The starting design is an antibody Fv that rests its heavy-chain CDR3 against the helices of a DUF5678 domain-containing protein from the Patescibacteria group. All structures and outcomes described here come from computational prediction, and none was measured in a binding experiment.

Target: MTKYKKYFQEMRGANQEAFKQFRKIHDLFATDRVRYQDDFNREGQKIMEIIQEWEKRLCSRMEGGKNSVYSANLSEKFRNEIRSEFPKIDLVGVRLTFAA

Starting design: VH: QVQLVQSGAEVKKPGSSVKVSCKASGYIFMEQSTSWVRQAPGQGLEYLGYISDHDGGANYNEKFKGRVTITADKSTSTAYMELSSLRSEDTAVYYCARPSRFSFRINDLAVWGQGTMVTVSS VL: DVVMTQSPLSLPVTLGQPASISCRSSQSLVNSNGNTMLNWFQQRPGQSPRRLIYKLSNRDSGVPDRFSGSGSGTDFTLKISRVEAEDVGVYYCMQPLYLNPTFGQGTKLEIK

Structure prediction before any mutation:
Amino acid sequence: MTKYKKYFQEMRGANQEAFKQFRKIHDLFATDRVRYQDDFNREGQKIMEIIQEWEKRLCSRMEGGKNSVYSANLSEKFRNEIRSEFPKIDLVGVRLTFAA
Amino acid sequence: QVQLVQSGAEVKKPGSSVKVSCKASGYIFMEQSTSWVRQAPGQGLEYLGYISDHDGGANYNEKFKGRVTITADKSTSTAYMELSSLRSEDTAVYYCARPSRFSFRINDLAVWGQGTMVTVSS
Amino acid sequence: DVVMTQSPLSLPVTLGQPASISCRSSQSLVNSNGNTMLNWFQQRPGQSPRRLIYKLSNRDSGVPDRFSGSGSGTDFTLKISRVEAEDVGVYYCMQPLYLNPTFGQGTKLEIK
């Protein structure tokens, strides 16, 4: 298992309930954005905070050495794992506008 | 330290098109959205749209839909905004903006390019 | 679209004095987590916009503590406790909550 995939699994394991809940809401949001957007944004904010903290730790471990290009590549692959699981994650925190 | 460097000023005739580039440098460049905002002389800020880097999808302000195209090239860490059928009222400084380093948020306009002046005159 | 309305549009201020800029939104900016999604930007003459405040009251890195944001779900205020010469410029409120983000008209801060 590659370092970024192992790291992704560690993050999920340490936050198992949050990720389980977000997967459920994420999949519902994909079927009906209007109905589920509030739950999606609420649970998604928790997930984004977890991801942000873990990505900061990943990059901090690498930026202490001469591997800044390597750190950028790991961060990119880490984000790709996240988006593979949660294709709609970029919409967290955004409210859809309704026609009057 | 993420930096956004935009292409140089353009002078265009009405009816033509302009394509502005925005190159990201530093740590994070391909896993975030790029947004575009313009400012006519003496006027406020106006949102044009964005491109999502992971699926290549773009979303446009309805006001500009049909005339604006936003694209990205992952290999060069560069986003592009093209505005067609130019009119004199399209004269403005065009800015790109991106989220802060670890943000996924589309509307997080934390880092801005230096701006590109586009002048449309006959 | 969410309409953002600023007042005043022009704000002459004496150096060292406080300044206050108001912003009102046509819809609540409180998100599903109870956070108020209102940002403030500063644009110095000849420069790009710079984000000062995000989520109502959080200062960005490097922003002096003389800048503070406050407000409710639709009424917001940016305060500068003691205006300095480098504060000259145009200030914009902006909502990032809805898919099409919108800006206020801007408030031009000038030194008398």
């Amino acid at each position: 298992m590659t370092k970024y995939k192992k790291y992704f699994q560690e993050m999920r394991g340490a936050n198992q309930e949050a990720f389980k809940q977000f997967r459920k809401i994420h999949d519902l949001f994909a079927t009906d954005r209007v109905r589920y957007q509030d739950d999606f944004n609420r649970e998604g904010q928790k997930i984004m905070e977890i991801i942000q903290e873990w990505e900061k730790r990943l990059c901090s471990r690498m930026e202490g050495g001469k591997n800044s290009v390597y750190s950028a590549n790991l961060s990119e692959k880490f984000r790709n794992e996240i988006r593979s699981e949660f294709p709609k994650i970029d919409l967290v925190g955004v409210r859809l506008t309704f026609a009057a | 330290q993420v930096q956004l460097v935009q292409s140089g000023a353009e002078v265009k005739k009405p009816g033509s098109s302009v394509k502005v580039s925005c190159k990201a440098s530093g740590y994070i460049f391909m896993e975030q959205s790029t947004s575009w905002v313009r400012q006519a002389p003496g006027q406020g800020l106006e949102y044009l749209g964005y491109i999502s880097d992971h699926d290549g999808g773009a979303n446009y302000n309805e006001k500009f839909k049909g005339r604006v195209t936003i694209t990205a090239d992952k290999s060069t860490s560069t986003a592009y905004m093209e505005l067609s059928s130019l009119r004199s009222e399209d004269t403005a400084v065009y800015y790109c903006a991106r989220p802060s380093r670890f943000s996924f948020r589309i509307n997080d306009l934390a880092v801005w390019g230096q701006g590109t002046m586009v002048t449309v005159s006959s | 679209d969410v309409v953002m309305t600023q007042s005043p549009l022009s704000l002459p201020v004496t150096l060292g004095q406080p300044a206050s800029i108001s912003c009102r939104s046509s819809q609540s900016l409180v998100n599903s987590n109870g956070n108020t999604m209102l940002n403030w930007f500063q644009q110095r003459p000849g420069q790009s916009p710079r984000r000062l405040i995000y989520k109502l009251s959080n200062r960005d890195s490097g922003v002096p503590d003389r800048f503070s944001g406050s407000g409710s779900g639709t009424d917001f205020t940016l305060k500068i406790s003691r205006v300095e010469a480098e504060d000259v410029g145009v200030y914009y409120c902006m909502q990032p909550l809805y898919l099409n983000p919108t800006f206020g008209q801007g408030t031009k801060l000038e030194i008398k």

Numbering is sequential along each chain. Heavy Phe104 lies among target Met48, Ile51, Arg79, Arg83 and Ile89, while heavy Phe102 leans on target Glu55, Lys56 and Cys59. Light CDR1 meets target Asp38, Arg42 and Gln45, and light CDR3 pairs its backbone with that of target Arg95. Each trial is made from, and compared with, the best design so far, called the reference.

Trial 1, light S32R/L99F, is disfavored by the calculation. In the reference, light Ser32 hydrogen-bonds to target Asp38 and lies against target Arg42, and light Leu99 touches target Val94. Neither new residue can be placed reliably, so contacts cannot explain the result or single out either mutation.

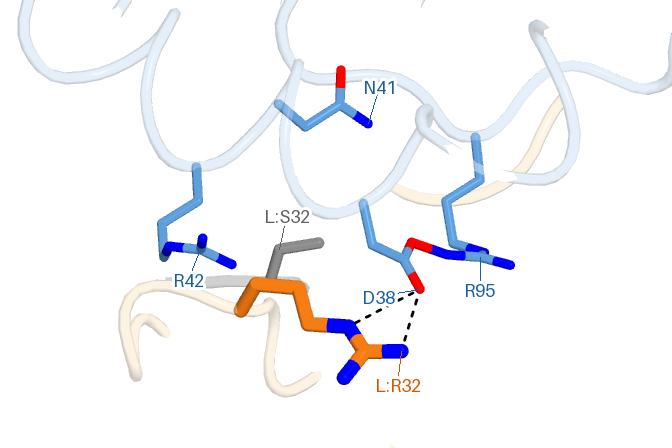
Light S32R with target Asp38, Asn41, Arg42 and Arg95, with the old side chain in gray, the new in orange and target residues in blue. Here and below, any dashes link polar atoms that lie close in one sampled model; only those that persist from model to model count as bonds in the text.

Trial 2 combines heavy F104W with light P96N, and the calculation favors it. The tryptophan keeps the phenylalanine's partners and adds target Ile82, while heavy Arg105 moves its hydrogen bond from target Gln45 to the backbone of target Gly93. Light position 96 makes no lasting contact with either side chain. The larger ring plausibly fills the site better, although its contribution is not isolated. Both mutations enter the reference.

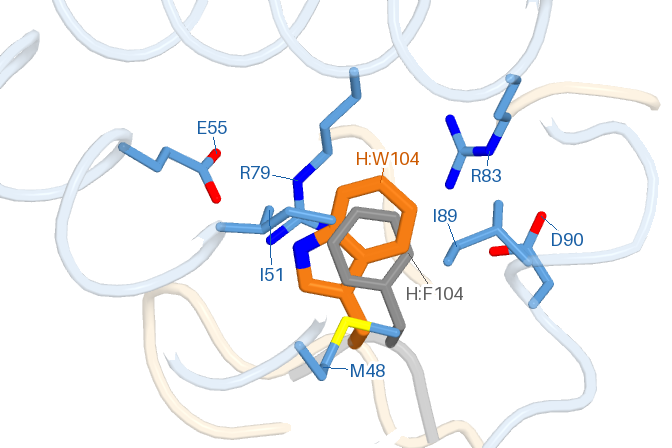
Heavy F104W among target Met48, Ile51, Arg79, Arg83 and Ile89.

In trial 3, heavy W104D is disfavored. Aspartate holds none of the tryptophan's contacts, and the antibody shifts on the target. A short, charged side chain is probably a poor match for methionine and isoleucines, even with arginines nearby.

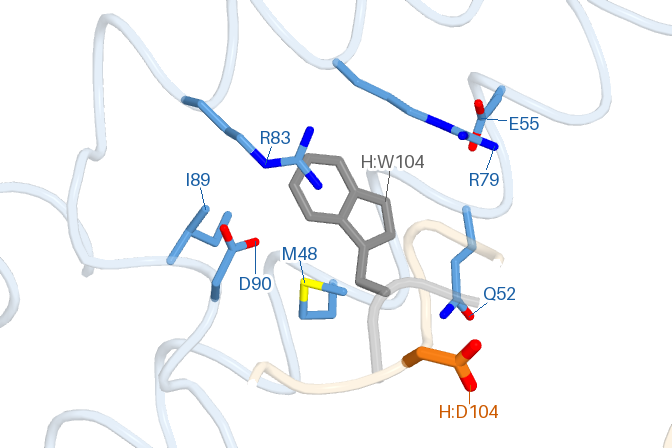
Heavy W104D with target Met48, Arg79, Arg83, Ile89 and Asp90.

The calculation favors trial 4, heavy F102L, which becomes the reference. Phenylalanine lay against target Glu55, Lys56, Cys59 and Glu63. In a shifted pose, leucine instead meets target Ala72, Ser75, Glu76 and Arg79, keeping the backbone hydrogen bond to that arginine. Heavy Glu31 also leaves the like-charged target Glu76 for target Asn80, and heavy Asp55 gains a salt bridge to target Arg33. The benefit may therefore come from the whole rearrangement as much as from leucine's own packing.

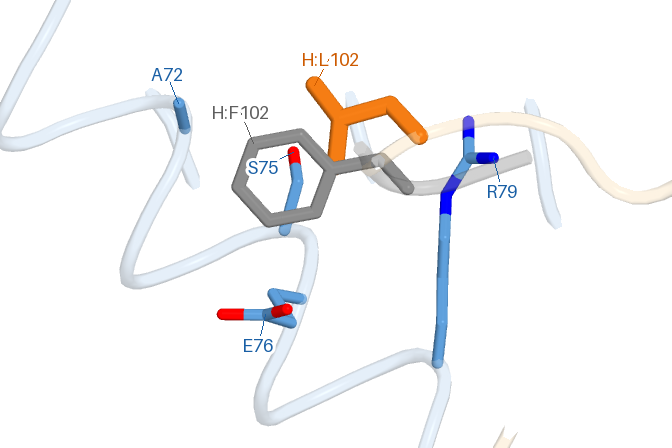
Heavy F102L with target Ala72, Ser75, Glu76 and Arg79, the old binder superimposed on the new pose.

Heavy E31Y, in trial 5, is disfavored. Glutamate touched only target Asn80, whereas tyrosine also reaches target Arg83 and Ser84. However, heavy His54 loses target Arg83, and heavy Asp55 loses both its salt bridge to target Arg33 and a backbone hydrogen bond with target Lys88. These losses may outweigh the added packing.

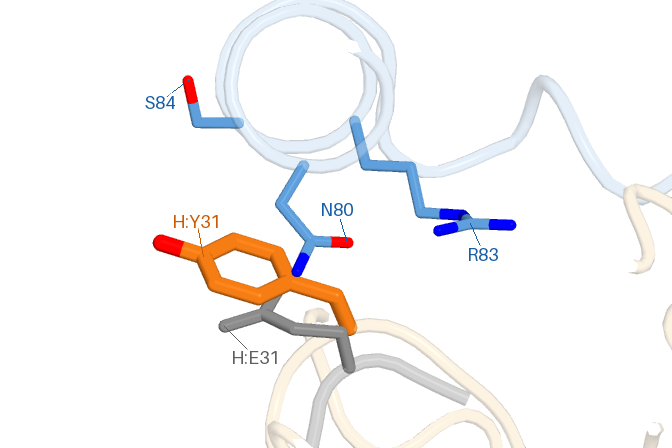
Heavy E31Y beside target Asn80, Arg83 and Ser84.

Trial 6 makes heavy E31S/N107L, and the pair is disfavored. Serine hydrogen-bonds to target Asn80 and gains a backbone bond with target Arg83, while leucine settles against target Val94, which asparagine only grazed. Both changes look reasonable locally, but heavy Asp55 again loses its links. The effects of the two mutations cannot be separated.

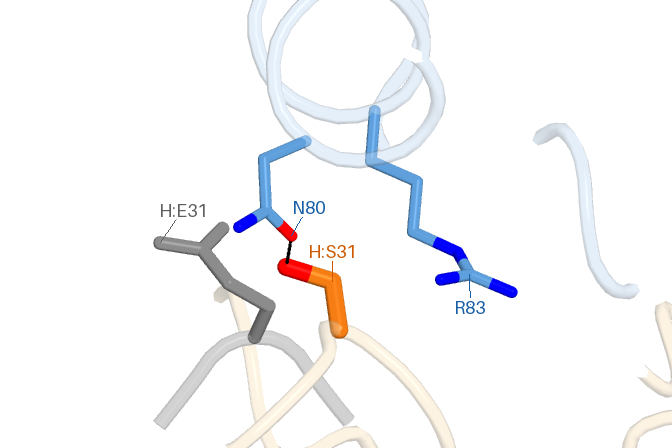
Heavy E31S beside target Asn80 and Arg83.

For trial 7 the mutation is heavy E31D, which the calculation disfavors. Aspartate retains the charge and the contact with target Asn80, and adds hydrogen bonds like those of serine. Yet heavy Asp55 loses the same interactions. That shared loss suggests that replacing this glutamate disturbs the seating of neighboring heavy CDR2, whatever is gained locally.

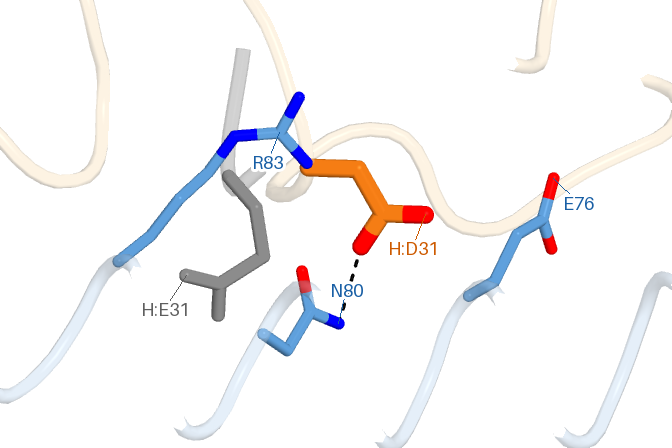
Heavy E31D with target Glu76, Asn80 and Arg83.

Trial 8, heavy R101H/S103T, is strongly disfavored. Arginine formed a salt bridge with target Glu76 and a hydrogen bond with target Asn73. Histidine, shorter and mostly neutral, keeps neither, though it still touches target Ala72. The backbone bond at heavy position 103 switches from target Arg83 to Arg79, and heavy Leu102 loses much of its hold. The missing charge pair is a likely cost, but either mutation could have unsettled the loop.

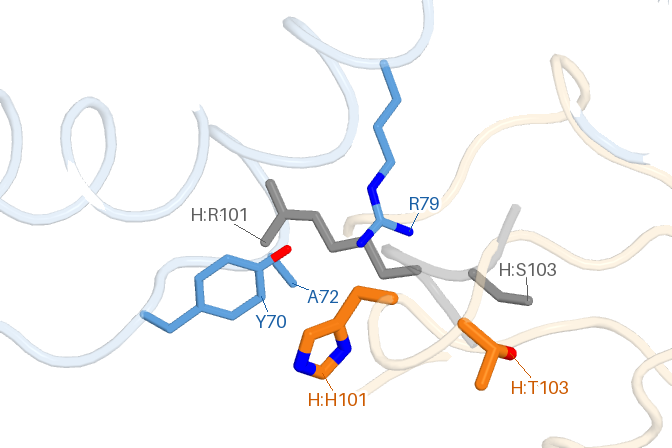
Heavy R101H/S103T with target Tyr70, Ala72 and Arg79, the old binder superimposed on the new pose.

The calculation disfavors heavy L102Y in trial 9. Where leucine fitted along target Ala72, Ser75, Glu76 and Arg79, tyrosine only brushes the arginine, and heavy Arg101 loses its hydrogen bond to target Asn73. Since phenylalanine also ranks below leucine, this position seems to suit a compact aliphatic side chain better than a ring.

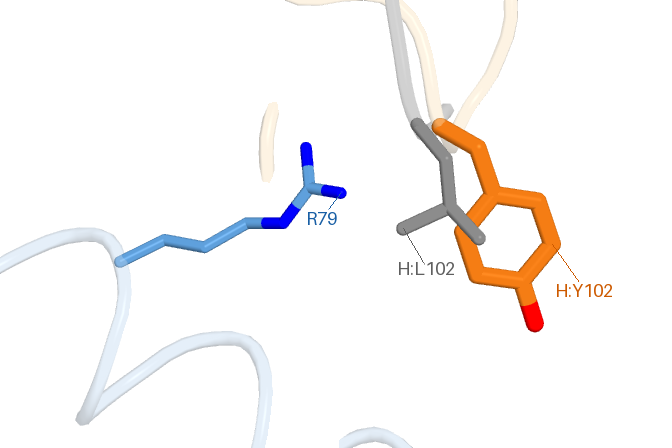
Heavy L102Y near target Arg79, the old binder superimposed on the new pose.

Trial 10 applies heavy W104D to the current reference, where it is strongly disfavored. The tryptophan's packing against target Met48, Arg79, Ile82, Arg83 and Ile89 gives way to a glancing contact with target Asp90, and the antibody moves. Both backgrounds thus point to a need for nonpolar bulk here.

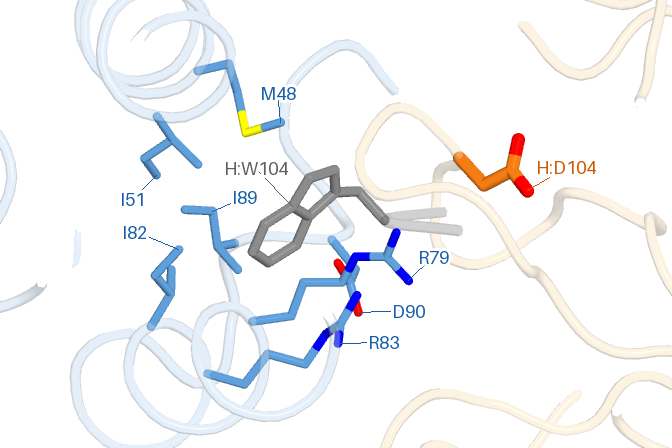
Heavy W104D among target Met48, Arg79, Ile82, Arg83, Ile89 and Asp90.

In trial 11, heavy G57D is favored by the calculation. Glycine had no persistent partner, but aspartate forms salt bridges with target Arg33 and Lys88. Heavy Asp55 gives up target Arg33 yet pairs with the lysine, and heavy Ile28 gains packing against target Asn73 and Lys77. An additional carboxylate appears to complement this basic patch, and the mutation is carried forward.

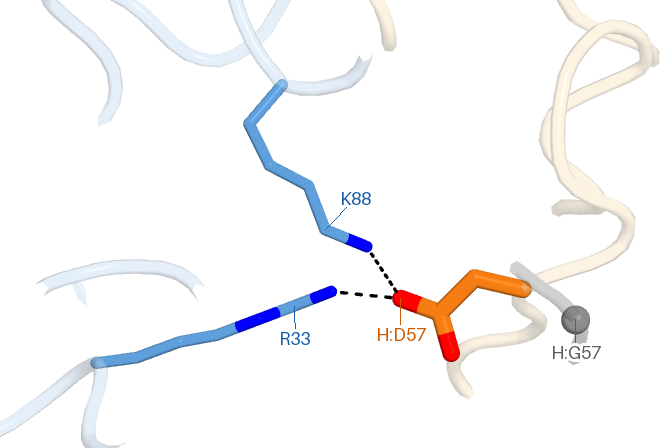
Heavy G57D with target Arg33 and Lys88.

Heavy I106W, in trial 12, is strongly disfavored. Isoleucine lay against target Asp90 and Leu91, with its backbone hydrogen-bonded to that of the aspartate. Tryptophan retains only the leucine contact. Its bulk probably pushes the backbones out of alignment, which would explain how a side-chain change removes a main-chain bond.

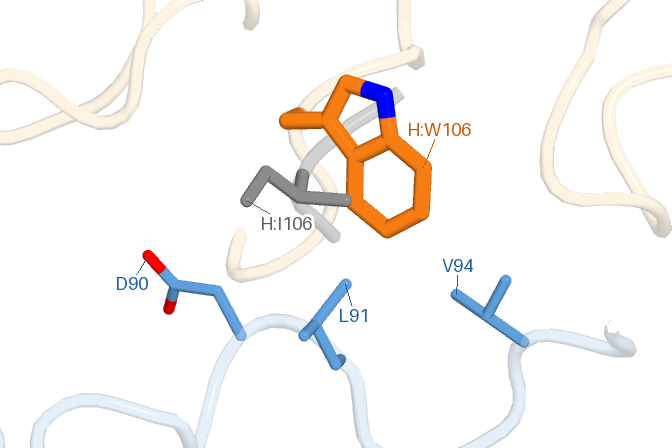
Heavy I106W beside target Asp90, Leu91 and Val94.

Trial 13 joins heavy R101Y to light N33L and is disfavored. Tyrosine stays on target Ala72 without the arginine's bonds to target Asn73 and Glu76. Likewise, leucine stays on target Gln45 without the asparagine's hydrogen bond. Each site loses polar interactions, so either could be responsible.

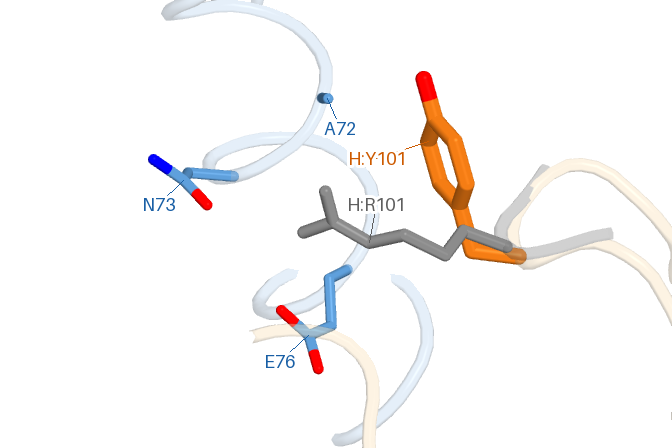
Heavy R101Y with target Ala72, Asn73 and Glu76.

With heavy E31D/D55P, trial 14 is strongly disfavored. Heavy Asp31 now only skims target Asn80, Arg83 and Asp90, and proline removes the salt bridge from heavy position 55 to target Lys88. Heavy E31D alone cost less, which hints that proline adds to the penalty, though that comparison used an earlier reference.

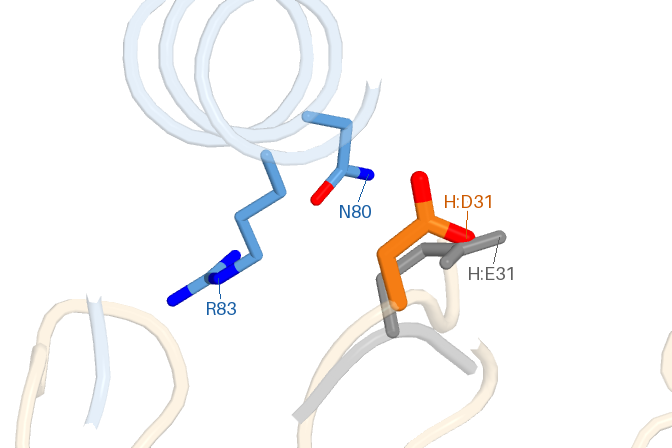
Heavy E31D beside target Asn80 and Arg83.

Trial 15, light N33Y, is neither favored nor disfavored, and the reference stands. Tyrosine still rests on target Gln45 but hydrogen-bonds to the backbone of target Asn41 instead, and it also reaches target Gly93. The new contacts appear roughly to balance the lost one.

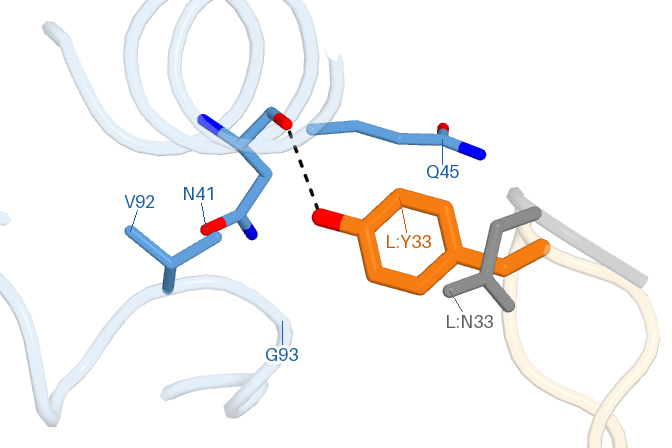
Light N33Y with target Asn41, Gln45, Val92 and Gly93.

The best design of the series is that of trial 11, carrying heavy G57D/F102L/W104 and light P96N. The calculation strongly favors it over the start and predicts its interface with confidence.

Final design: VH: QVQLVQSGAEVKKPGSSVKVSCKASGYIFMEQSTSWVRQAPGQGLEYLGYISDHDGDANYNEKFKGRVTITADKSTSTAYMELSSLRSEDTAVYYCARPSRLSWRINDLAVWGQGTMVTVSS VL: DVVMTQSPLSLPVTLGQPASISCRSSQSLVNSNGNTMLNWFQQRPGQSPRRLIYKLSNRDSGVPDRFSGSGSGTDFTLKISRVEAEDVGVYYCMQNLYLNPTFGQGTKLEIK

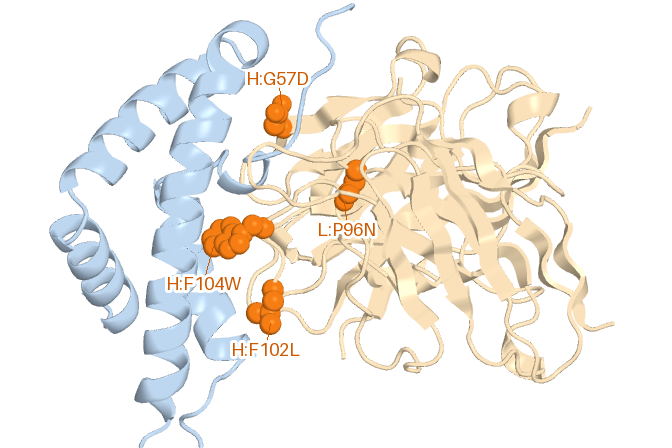
The final complex, with the target in pale blue, the binder in pale orange and side chains that differ from the start as orange spheres.

Against this target, the predictions favor an interface centered on heavy CDR3, with side-chain size matched to each site. They prefer a large aromatic at heavy 104, against target Met48, Ile82 and Ile89, but smaller aliphatic residues on either side: leucine at heavy 102 and isoleucine at heavy 106. Around this core they favor complementary charges, with heavy Arg101 facing target Glu76 and heavy Asp55 and Asp57 facing the patch formed by target Arg33 and Lys88. Glutamate remains the preferred residue at heavy 31. Light CDR3 keeps its backbone pairing with target Arg95, and light 33 accepts asparagine or tyrosine.

The predictions argue against aspartate at heavy 104, against aromatic rings at heavy 102 or 106 and, less certainly because those mutations came in pairs, against removing the charges at heavy 55 or 101. They also discourage gaining contacts at one residue at the expense of a neighboring loop.